# Antibody variants against a pyridoxamine 5'-phosphate oxidase N-terminal domain-containing protein

Target, from Chloroflexota: MQLDKIEEIVALNNSAVFTTFRRNGAVQMSIVTVGVLNNGVAFTISPGSAKLSNLRRNPRCSLMVSQSDWRDYAVLEGNAQILSPDTTSIEELRLTLREVYRAGSGKEHPDWEEFDQAVKEDRRSAIIVVPEHIYYGNAG

Starting Fv, heavy (HC) and light (LC) chains each numbered sequentially: VH: EVQLQQSGAELVKPGASVKLSCTASGFTYDNPFMHWVKQRPEQGLEWIGRIDTDKGETKYDPKFQGKATITADTSSNAAYLQLSSLTSEDTAVYFCARFGTSSAYWGQGTLVTVSS VL: DIVLTQSPASLAVSLGQRATISCRASESVDYDFDSRLHWYQQKPGQPPKLLIYRASNLASGIPTRFSGSGSRTDFTLTINPVEADDVATYYCQQGFQSPYAFGGGTKLEIK

Predicted structure:
Amino acid sequence: MQLDKIEEIVALNNSAVFTTFRRNGAVQMSIVTVGVLNNGVAFTISPGSAKLSNLRRNPRCSLMVSQSDWRDYAVLEGNAQILSPDTTSIEELRLTLREVYRAGSGKEHPDWEEFDQAVKEDRRSAIIVVPEHIYYGNAG
Amino acid sequence: EVQLQQSGAELVKPGASVKLSCTASGFTYDNPFMHWVKQRPEQGLEWIGRIDTDKGETKYDPKFQGKATITADTSSNAAYLQLSSLTSEDTAVYFCARFGTSSAYWGQGTLVTVSS
Amino acid sequence: DIVLTQSPASLAVSLGQRATISCRASESVDYDFDSRLHWYQQKPGQPPKLLIYRASNLASGIPTRFSGSGSRTDFTLTINPVEADDVATYYCQQGFQSPYAFGGGTKLEIK
């Protein structure tokens, strides 16, 4: 899956609308900070969030990304990979969360050891959306 | 629950040094960072620095570089703040603290009075 | 280094009314949409007490009349209604990155 256009958009605006499905089939939406990573689009989430619960039940999801004025957009449809403290080794998750930060912010954290402690204490999970279908739209 | 117990008040002369201690209990809290915070009389809070008590690595606010030295002893679960070349500007209460992402634990504070 | 600017420096509020305290950071203190900005209450002779963590979360044992809002660089602590026990100095603190910083403080008094 070619992510070159997605990476260009995300470099200009790393906020995305993320959608998951509730148990009753209704859409749940939230805003996440994203970066392109491992041929997917990645972000982090905290435990107890609605989107994490929805993804554990049904990994099907979508992301909408757009430049800062939200005129031209792309929608990625696919499935989430979840890397969580419960299912991922401490070392793999630590390194992955650093890479998600780099991908989303475009920079190094000023103190990776403080970063690692904070995300561990928060019990953050990394989410990588692997797209199966990408489509583009235009608001006007 | 983490409890932080600090050493007692100090009365010291200008030019001297002092070493304050902070002992943590409640070993189930696995955040290794211990912070030190200064508060002069009737003044606000100033972050001095912190130590990773497992690795011994420190960071300081630039204003305290050369004034403050933070050390730790993992065998006693203690951290120390040494203040050098004391002046009247060093008269303050000094707190140790542990800052989590959803919690904060503070020692009771140690008063250091610098008087000629 | 991140600088926190609190306003006002002092505030006098009638019992039962609303108190609002502002904290502005020189740069964003957010990791993702999770602000690393905390609020403390301090009474004379005591260490600071955590009121609000990560901008809007009420700390254990703190009454619901305290609330926090804001993100990125602009944050607000609200006390509504103000009670006599709320006479204290209030500080914001960023825990996003070293060197950590505190705001200059806001003294709350009853008028």
């Amino acid at each position: 899956m070619q992510l070159d256009k997605i990476e260009e958009i995300v470099a200009l605006n790393n906020s995305a609308v993320f959608t998951t499905f509730r148990r009753n089939g209704a859409v749940q939406m939230s805003i996440v900070t994203v970066g392109v990573l491992n041929n997917g689009v990645a972000f982090t989430i905290s435990p107890g969030s609605a989107k994490l619960s929805n993804l554990r039940r049904n990994p099907r999801c979508s992301l909408m990304v757009s430049q800062s004025d939200w005129r031209d957009y792309a929608v990625l449809e696919g499935n989430a990979q979840i890397l969580s403290p419960d299912t991922t080794s401490i070392e793999e998750l630590r390194l992955t969360l650093r890479e998600v930060y780099r991908a989303g912010s475009g920079k190094e954290h000023p103190d990776w050891e403080e970063f690692d402690q904070a995300v561990k204490e928060d019990r953050r999970s990394a989410i990588i959306v692997v797209p199966e279908h990408i489509y583009y739209g235009n608001a006007g | 629950e983490v409890q932080l117990q600090q050493s007692g008040a100090e009365l010291v002369k200008p030019g001297a040094s002092v070493k304050l201690s902070c002992t943590a209990s409640g070993f189930t809290y696995d955040n290794p960072f211990m912070h030190w915070v200064k508060q002069r009389p009737e003044q606000g809070l100033e972050w001095i620095g912190r130590i990773d008590t497992d690795k011994g690595e420190t960071k300081y606010d630039p204003k305290f570089q050369g004034k403050a030295t933070i050390t730790a002893d993992t065998s006693s679960n203690a951290a120390y703040l040494q203040l050098s070349s004391l002046t009247s500007e060093d008269t303050a209460v000094y707190f140790c603290a542990r800052f989590g992402t959803s919690s904060a634990y503070w020692g009771q504070g140690t008063l250091v009075t610098v008087s000629s | 280094d991140i600088v926190l600017t609190q306003s006002p420096a002092s505030l006098a509020v009638s019992l039962g009314q609303r108190a609002t305290i502002s904290c502005r950071a020189s740069e964003s203190v957010d990791y993702d949409f999770d602000s690393r900005l905390h609020w403390y209450q301090q009474k004379p002779g005591q260490p600071p007490k955590l009121l609000i963590y990560r901008a809007s979360n009420l700390a254990s044992g703190i009454p619901t009349r305290f609330s926090g809002s804001g993100s990125r660089t602009d944050f607000t602590l609200t006390i509504n209604p103000v009670e006599a026990d709320d006479v204290a100095t209030y500080y914001c603190q960023q825990g996003f990155q070293s060197p950590y910083a505190f705001g200059g403080g806001t003294k709350l008094e009853i008028k």

All structures and binding effects are computed, not measured, and may be mistaken.

## HC S102K

Here we examine replacing HC Ser102, a CDR-H3 residue without steady target contact. Predicted binding is diminished. The lysine finds no partner either, and LC Phe33 gains packing on target Thr44, so the contacts leave the decline unexplained.

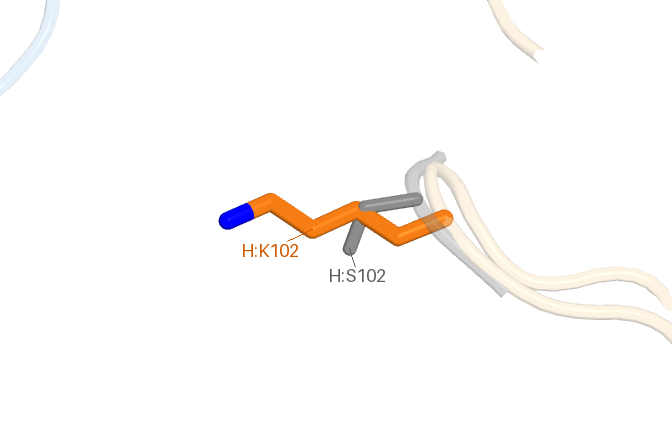
HC S102K, with the old side chain gray and the new orange; target residues, blue in close-ups, are too distant to appear. Only one of the repeated predictions is pictured each time, with dashes for its possible hydrogen bonds; only those that persist from model to model count as bonds in the text.

## HC G100D + LC S98Y

HC Gly100 grazes target Glu121, while LC Ser98 in CDR-L3 hydrogen-bonds to target Glu114. Replacing both is predicted to hurt binding severely. No reliable pose emerges. Added charge or bulk could be responsible, but the effects cannot be separated.

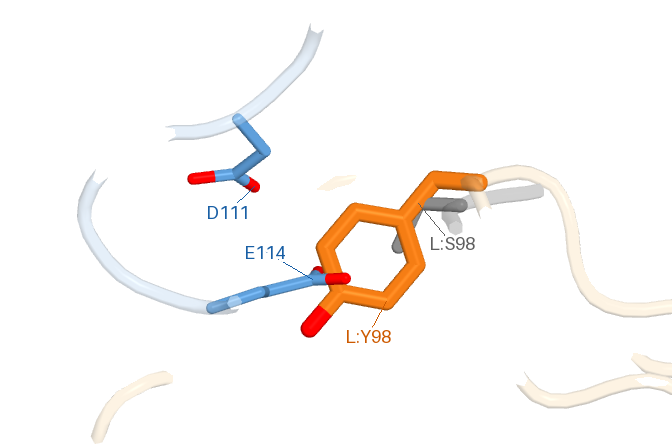
LC S98Y near target Asp111 and Glu114, overlaid on the earlier pose.

## LC F33I + LC S98Y

The Ser98 replacement is now paired with one at LC Phe33, which rests on target Ile31 and Val32. The model expects binding to fall sharply. The isoleucine scarcely reaches the target. The tyrosine contacts target Asp111 and Glu114, but HC Arg50 loses its Glu114 salt bridge, suggesting crowding.

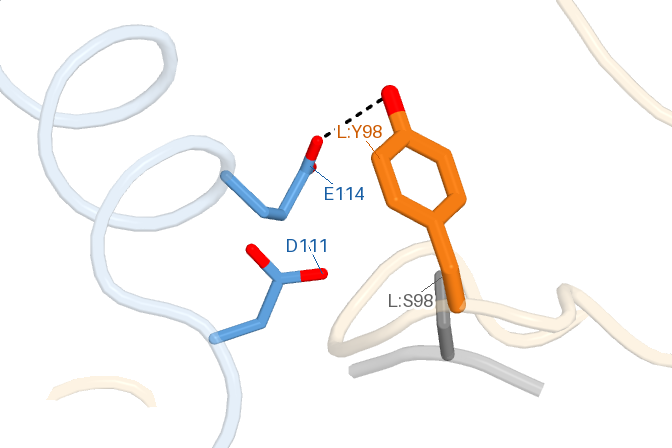
LC S98Y beside target Asp111 and Glu114.

## HC F33Y

Here the replacement is at HC Phe33 in CDR-H1, which packs against target Glu113, Glu114 and Gln117. Predicted binding is enhanced, making this the running best. Tyrosine keeps the Glu114 and Gln117 packing. Its hydroxyl may suit these polar surroundings, although no new hydrogen bond appears.

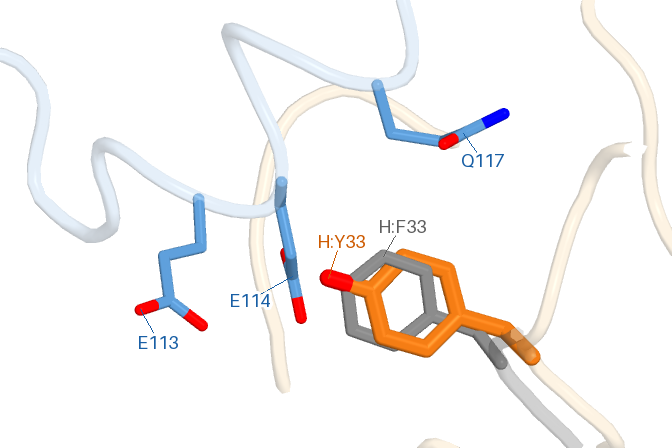
HC F33Y with target Glu113, Glu114 and Gln117.

## HC P32S

HC Pro32 lies against target Gln117. Serine here is predicted to hurt binding greatly. It hydrogen-bonds to Gln117, but amid other rearrangements HC Asp30 loses its salt bridge to target Lys120. Proline's rigid ring probably helps shape CDR-H1.

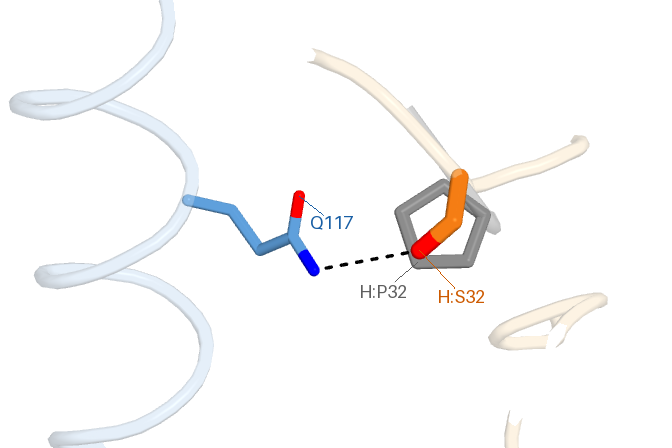
HC P32S beside target Gln117.

## HC R50H + LC R54E

HC Arg50 forms salt bridges with target Asp111 and Glu114, and LC Arg54 brushes target Asp122. For this variant, the model expects binding to fall steeply and finds no dependable pose. Both replacements remove positive charge facing acidic residues, a plausible shared cause.

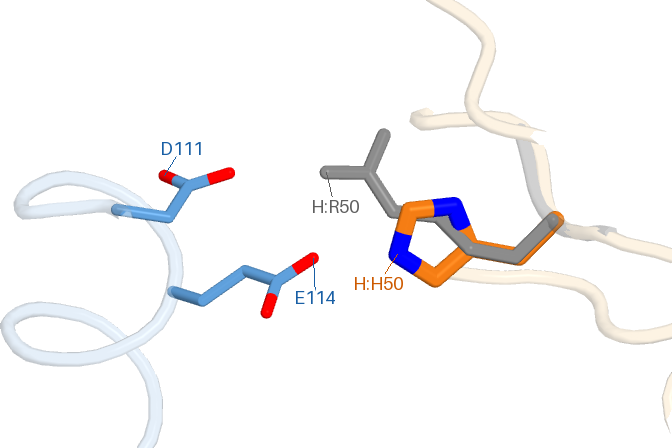
HC R50H near target Asp111 and Glu114, overlaid on the earlier pose.

## HC Y33F + LC Y100I

Here we replace HC Tyr33, packed on target Glu114 and Gln117, and LC Tyr100, hydrogen-bonded to Glu114. Predicted binding is diminished. Phenylalanine retains only Gln117, and isoleucine makes no steady contact. Undoing the favorable F33Y may suffice to explain this.

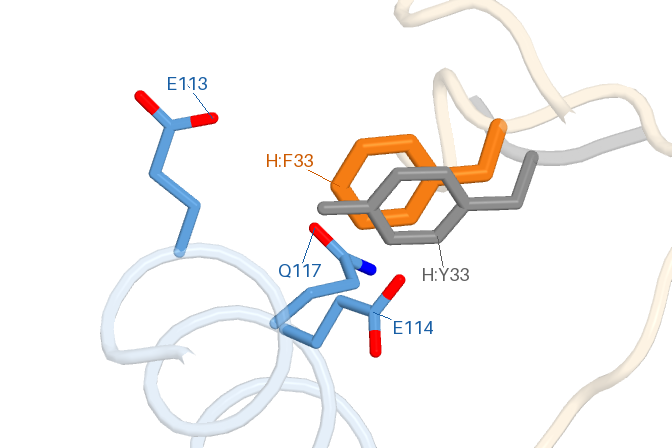
HC Y33F with target Glu113, Glu114 and Gln117.

## LC S98K

LC Ser98, hydrogen-bonded to target Glu114, becomes lysine, which is predicted to hurt binding. The lysine pairs with target Asp111 and Glu114, but HC Arg50 and Lys59 lose their Asp111 salt bridges. The added charge apparently competes for a partner already engaged.

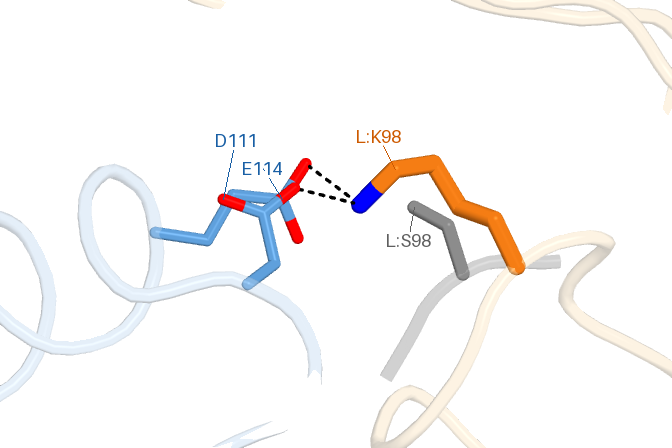
LC S98K with target Asp111 and Glu114.

## LC F96Y

LC Phe96 in CDR-L3 packs on target His109. With tyrosine here, the model expects binding to hold, and the running best stands. The new residue packs on target His109 and Pro110 and hydrogen-bonds to target Tyr101. That bond may merely repay the cost of shedding water.

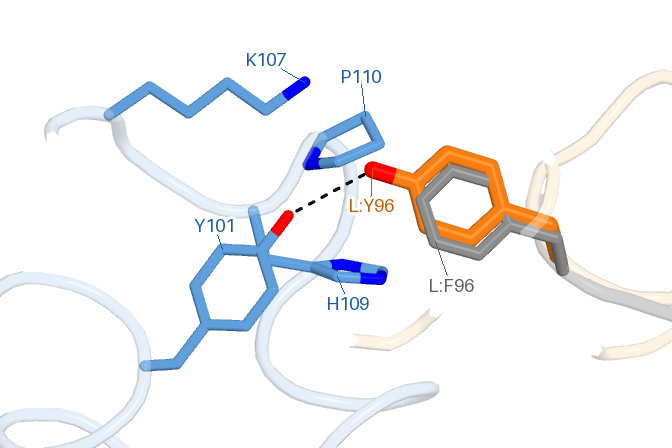
LC F96Y among target Tyr101, Lys107, His109 and Pro110.

## LC G95S + LC Y100L

Here we replace LC Gly95, which lacks steady target contact, and LC Tyr100, hydrogen-bonded to target Glu114. Predicted binding is enhanced, and both replacements enter the running best.

The new residues only skim Glu114. However, HC Arg50 trades target Asp111 for Glu113, HC Lys59 also pairs with Glu113, and LC Gln97 packs on Asp111. The benefit is probably indirect, through a resettling of the loops, and neither replacement can claim it alone.

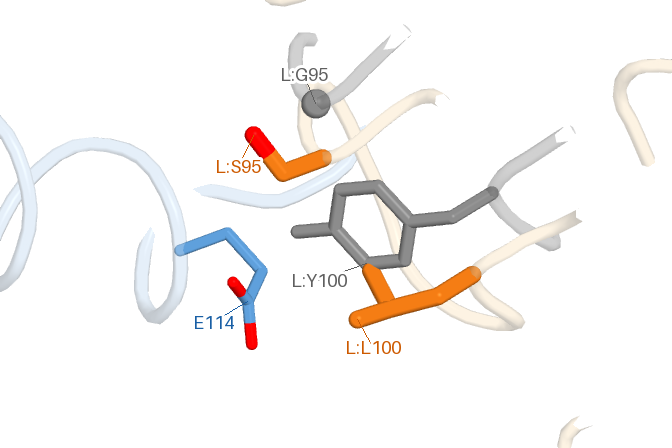
LC G95S + LC Y100L near target Glu114.

## LC V29I + LC F96W

LC Val29 has no steady target contact, while LC Phe96 now rests on target His109 and Pro110. Enlarging both is predicted to help binding, giving a new running best.

Isoleucine stays off the target, and tryptophan covers the same pair of residues. LC Tyr31 moves from target His109, Phe115 and Ala118 to Thr33, Tyr101 and Gly104. Either replacement, or both, may seat CDR-L1 better.

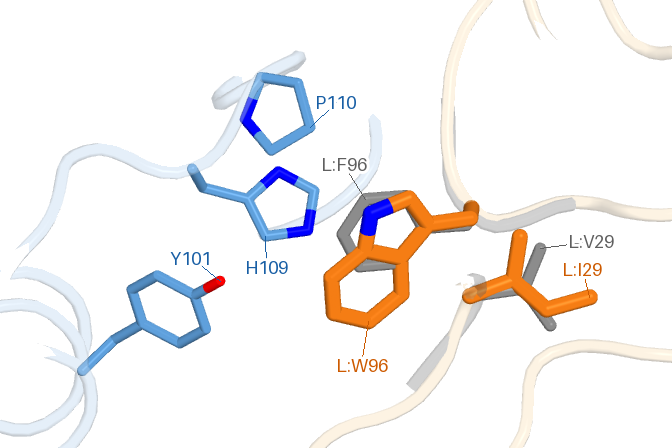
LC V29I + LC F96W with target Tyr101, His109 and Pro110.

## LC Y31R

LC Tyr31 nestles against target Thr33, Tyr101, Gly104 and Ser105. For arginine, the model expects binding to fall sharply. It packs on target Tyr101 and Phe115 but approaches target Arg124. Charge repulsion and loss of the ring's fit are likely causes.

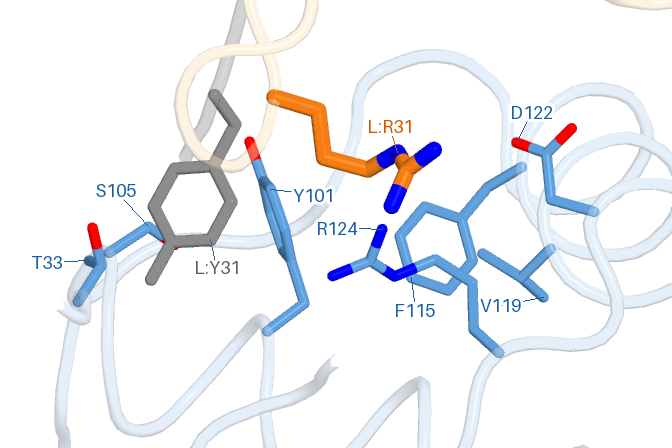
LC Y31R among target Thr33, Tyr101, Ser105, Phe115, Val119, Asp122 and Arg124.

## LC F33D + LC S95G

Here we replace LC Phe33, packed on target Ile31, and LC Ser95, lightly touching target Glu114. Predicted binding is diminished. The pose shifts, with aspartate bonding to target Ser46 and Arg124 and glycine making no steady contact. HC Arg50 and Lys59 release target Glu113. The new polar bonds seemingly cannot offset these losses and the missing hydrophobic contact.

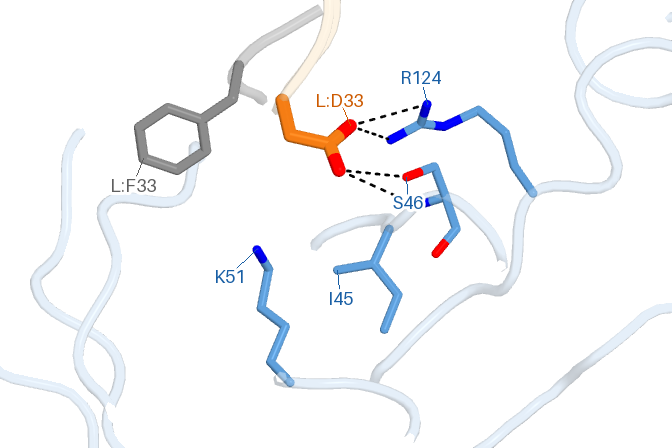
LC F33D near target Ile45, Ser46, Lys51 and Arg124, with the old binder overlaid on the new pose.

## HC Y33L + LC R36Y

HC Tyr33 packs on target Gln117, and LC Arg36 forms a salt bridge with target Asp122. Replacing both is predicted to hurt binding badly. Leucine packs on target Glu114 and Gln117, and the new tyrosine hydrogen-bonds to target Asp122 and Arg124. Lost charge pairing may matter, since HC Lys59 also gives up its salt bridges.

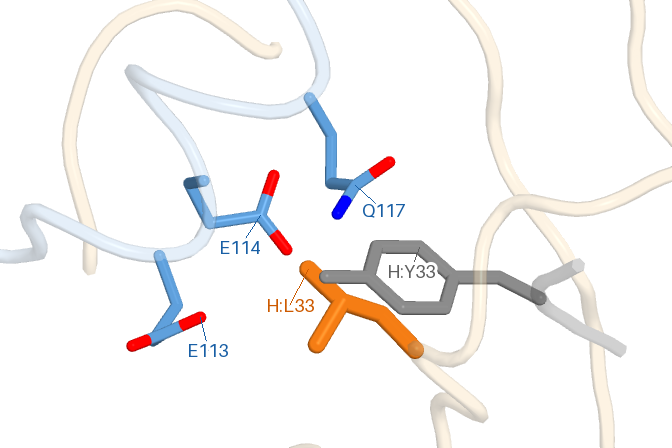
HC Y33L with target Glu113, Glu114 and Gln117.

## HC T101N + LC R36K

HC Thr101 in CDR-H3 packs on target Ala118, Glu121 and Asp122 and hydrogen-bonds to the latter two; LC Arg36 pairs with Asp122. For this variant, the model expects binding to fall steeply. The hydrogen bonds and that salt bridge survive, but asparagine loses the Ala118 and Asp122 packing, and HC Arg50 and Lys59 leave target Glu113. Shape appears to matter alongside polarity, though neither replacement is tested alone.

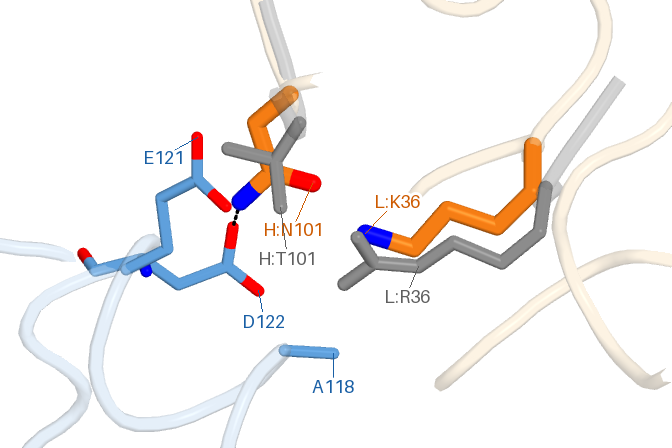
HC T101N + LC R36K with target Ala118, Glu121 and Asp122.

## HC D30Y + HC E57N

Here we replace HC Asp30, which shares a backbone hydrogen bond with target Gln117, and HC Glu57, close to the like-charged target Glu113. Predicted binding is essentially unaffected, so neither replacement is kept. Tyrosine retains the bond and packs on target Lys120, while asparagine hydrogen-bonds to Glu113. These apparent gains may be too exposed to water to count.

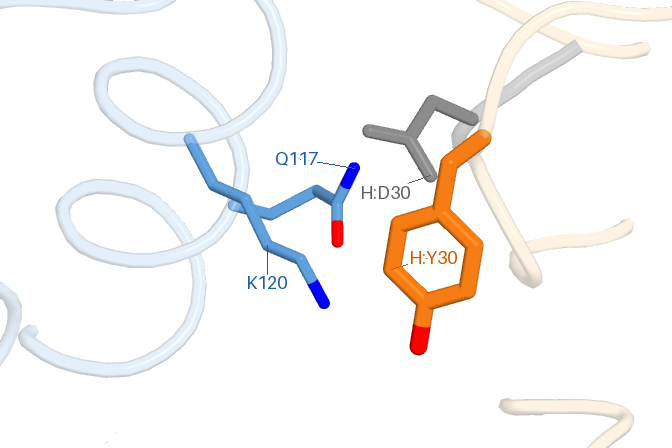
HC D30Y with target Gln117 and Lys120.

## HC R50Y

HC Arg50 in CDR-H2, paired with target Glu113 and Glu114, becomes tyrosine, which is predicted to hurt binding severely. Tyrosine packs on and hydrogen-bonds to Glu114, and HC Lys59 switches from Glu113 to Glu114. Together with the histidine variant, this suggests that the position needs positive charge.

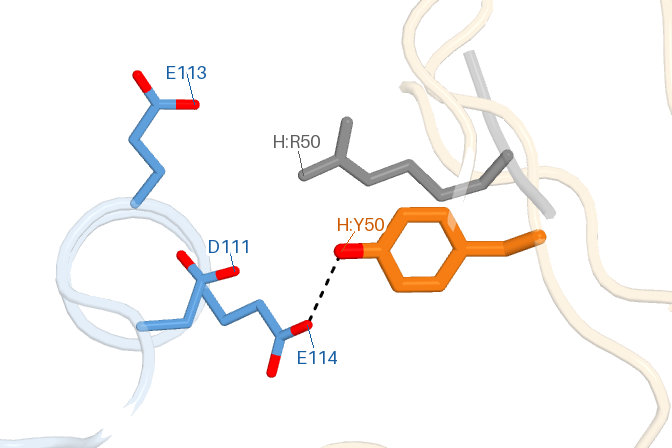
HC R50Y with target Asp111, Glu113 and Glu114.

## What the target asks of a binder

The best design carries HC F33Y + LC V29I + LC G95S + LC F96W + LC Y100L. It has a confidently modelled interface and is predicted to bind far better than the starting Fv.

Final sequence: VH: EVQLQQSGAELVKPGASVKLSCTASGFTYDNPYMHWVKQRPEQGLEWIGRIDTDKGETKYDPKFQGKATITADTSSNAAYLQLSSLTSEDTAVYFCARFGTSSAYWGQGTLVTVSS VL: DIVLTQSPASLAVSLGQRATISCRASESIDYDFDSRLHWYQQKPGQPPKLLIYRASNLASGIPTRFSGSGSRTDFTLTINPVEADDVATYYCQQSWQSPLAFGGGTKLEIK

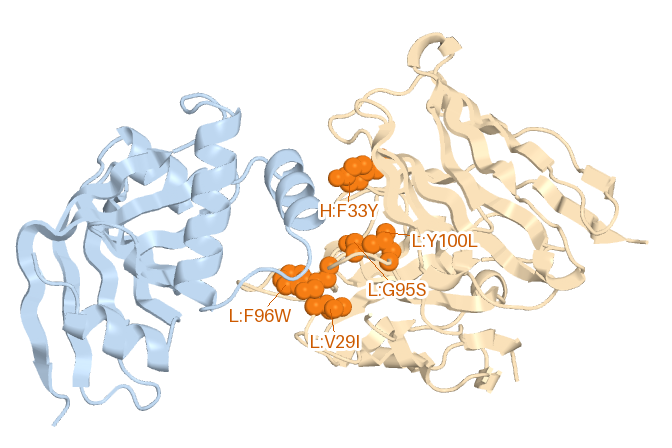
The final complex, with the target pale blue, the binder pale orange and changed side chains as orange spheres.

The predictions favor positive residues facing the target's acidic stretch: HC Arg50 and Lys59 across Asp111, Glu113 and Glu114, and LC Arg36 at Asp122. Target Arg124 is met instead by an acid, LC Asp32.

They also favor aromatic rings at HC Tyr33 on target Gln117, LC Tyr31 near target Tyr101, LC Phe33 on target Ile31, and LC Trp96 on target His109 and Pro110. Compact polar residues suit HC Thr101, against target Ala118, Glu121 and Asp122, and LC Ser98, now hydrogen-bonded to target Asp111. HC Pro32 and the LC Ser95 and Leu100 pair appear to help through loop shape.

The predictions disfavor neutralizing HC Arg50, putting long or bulky side chains at LC position 98, and adding positive charge at LC position 31 or HC position 102. A new hydrogen bond or salt bridge is not expected to help if it displaces contacts already in place.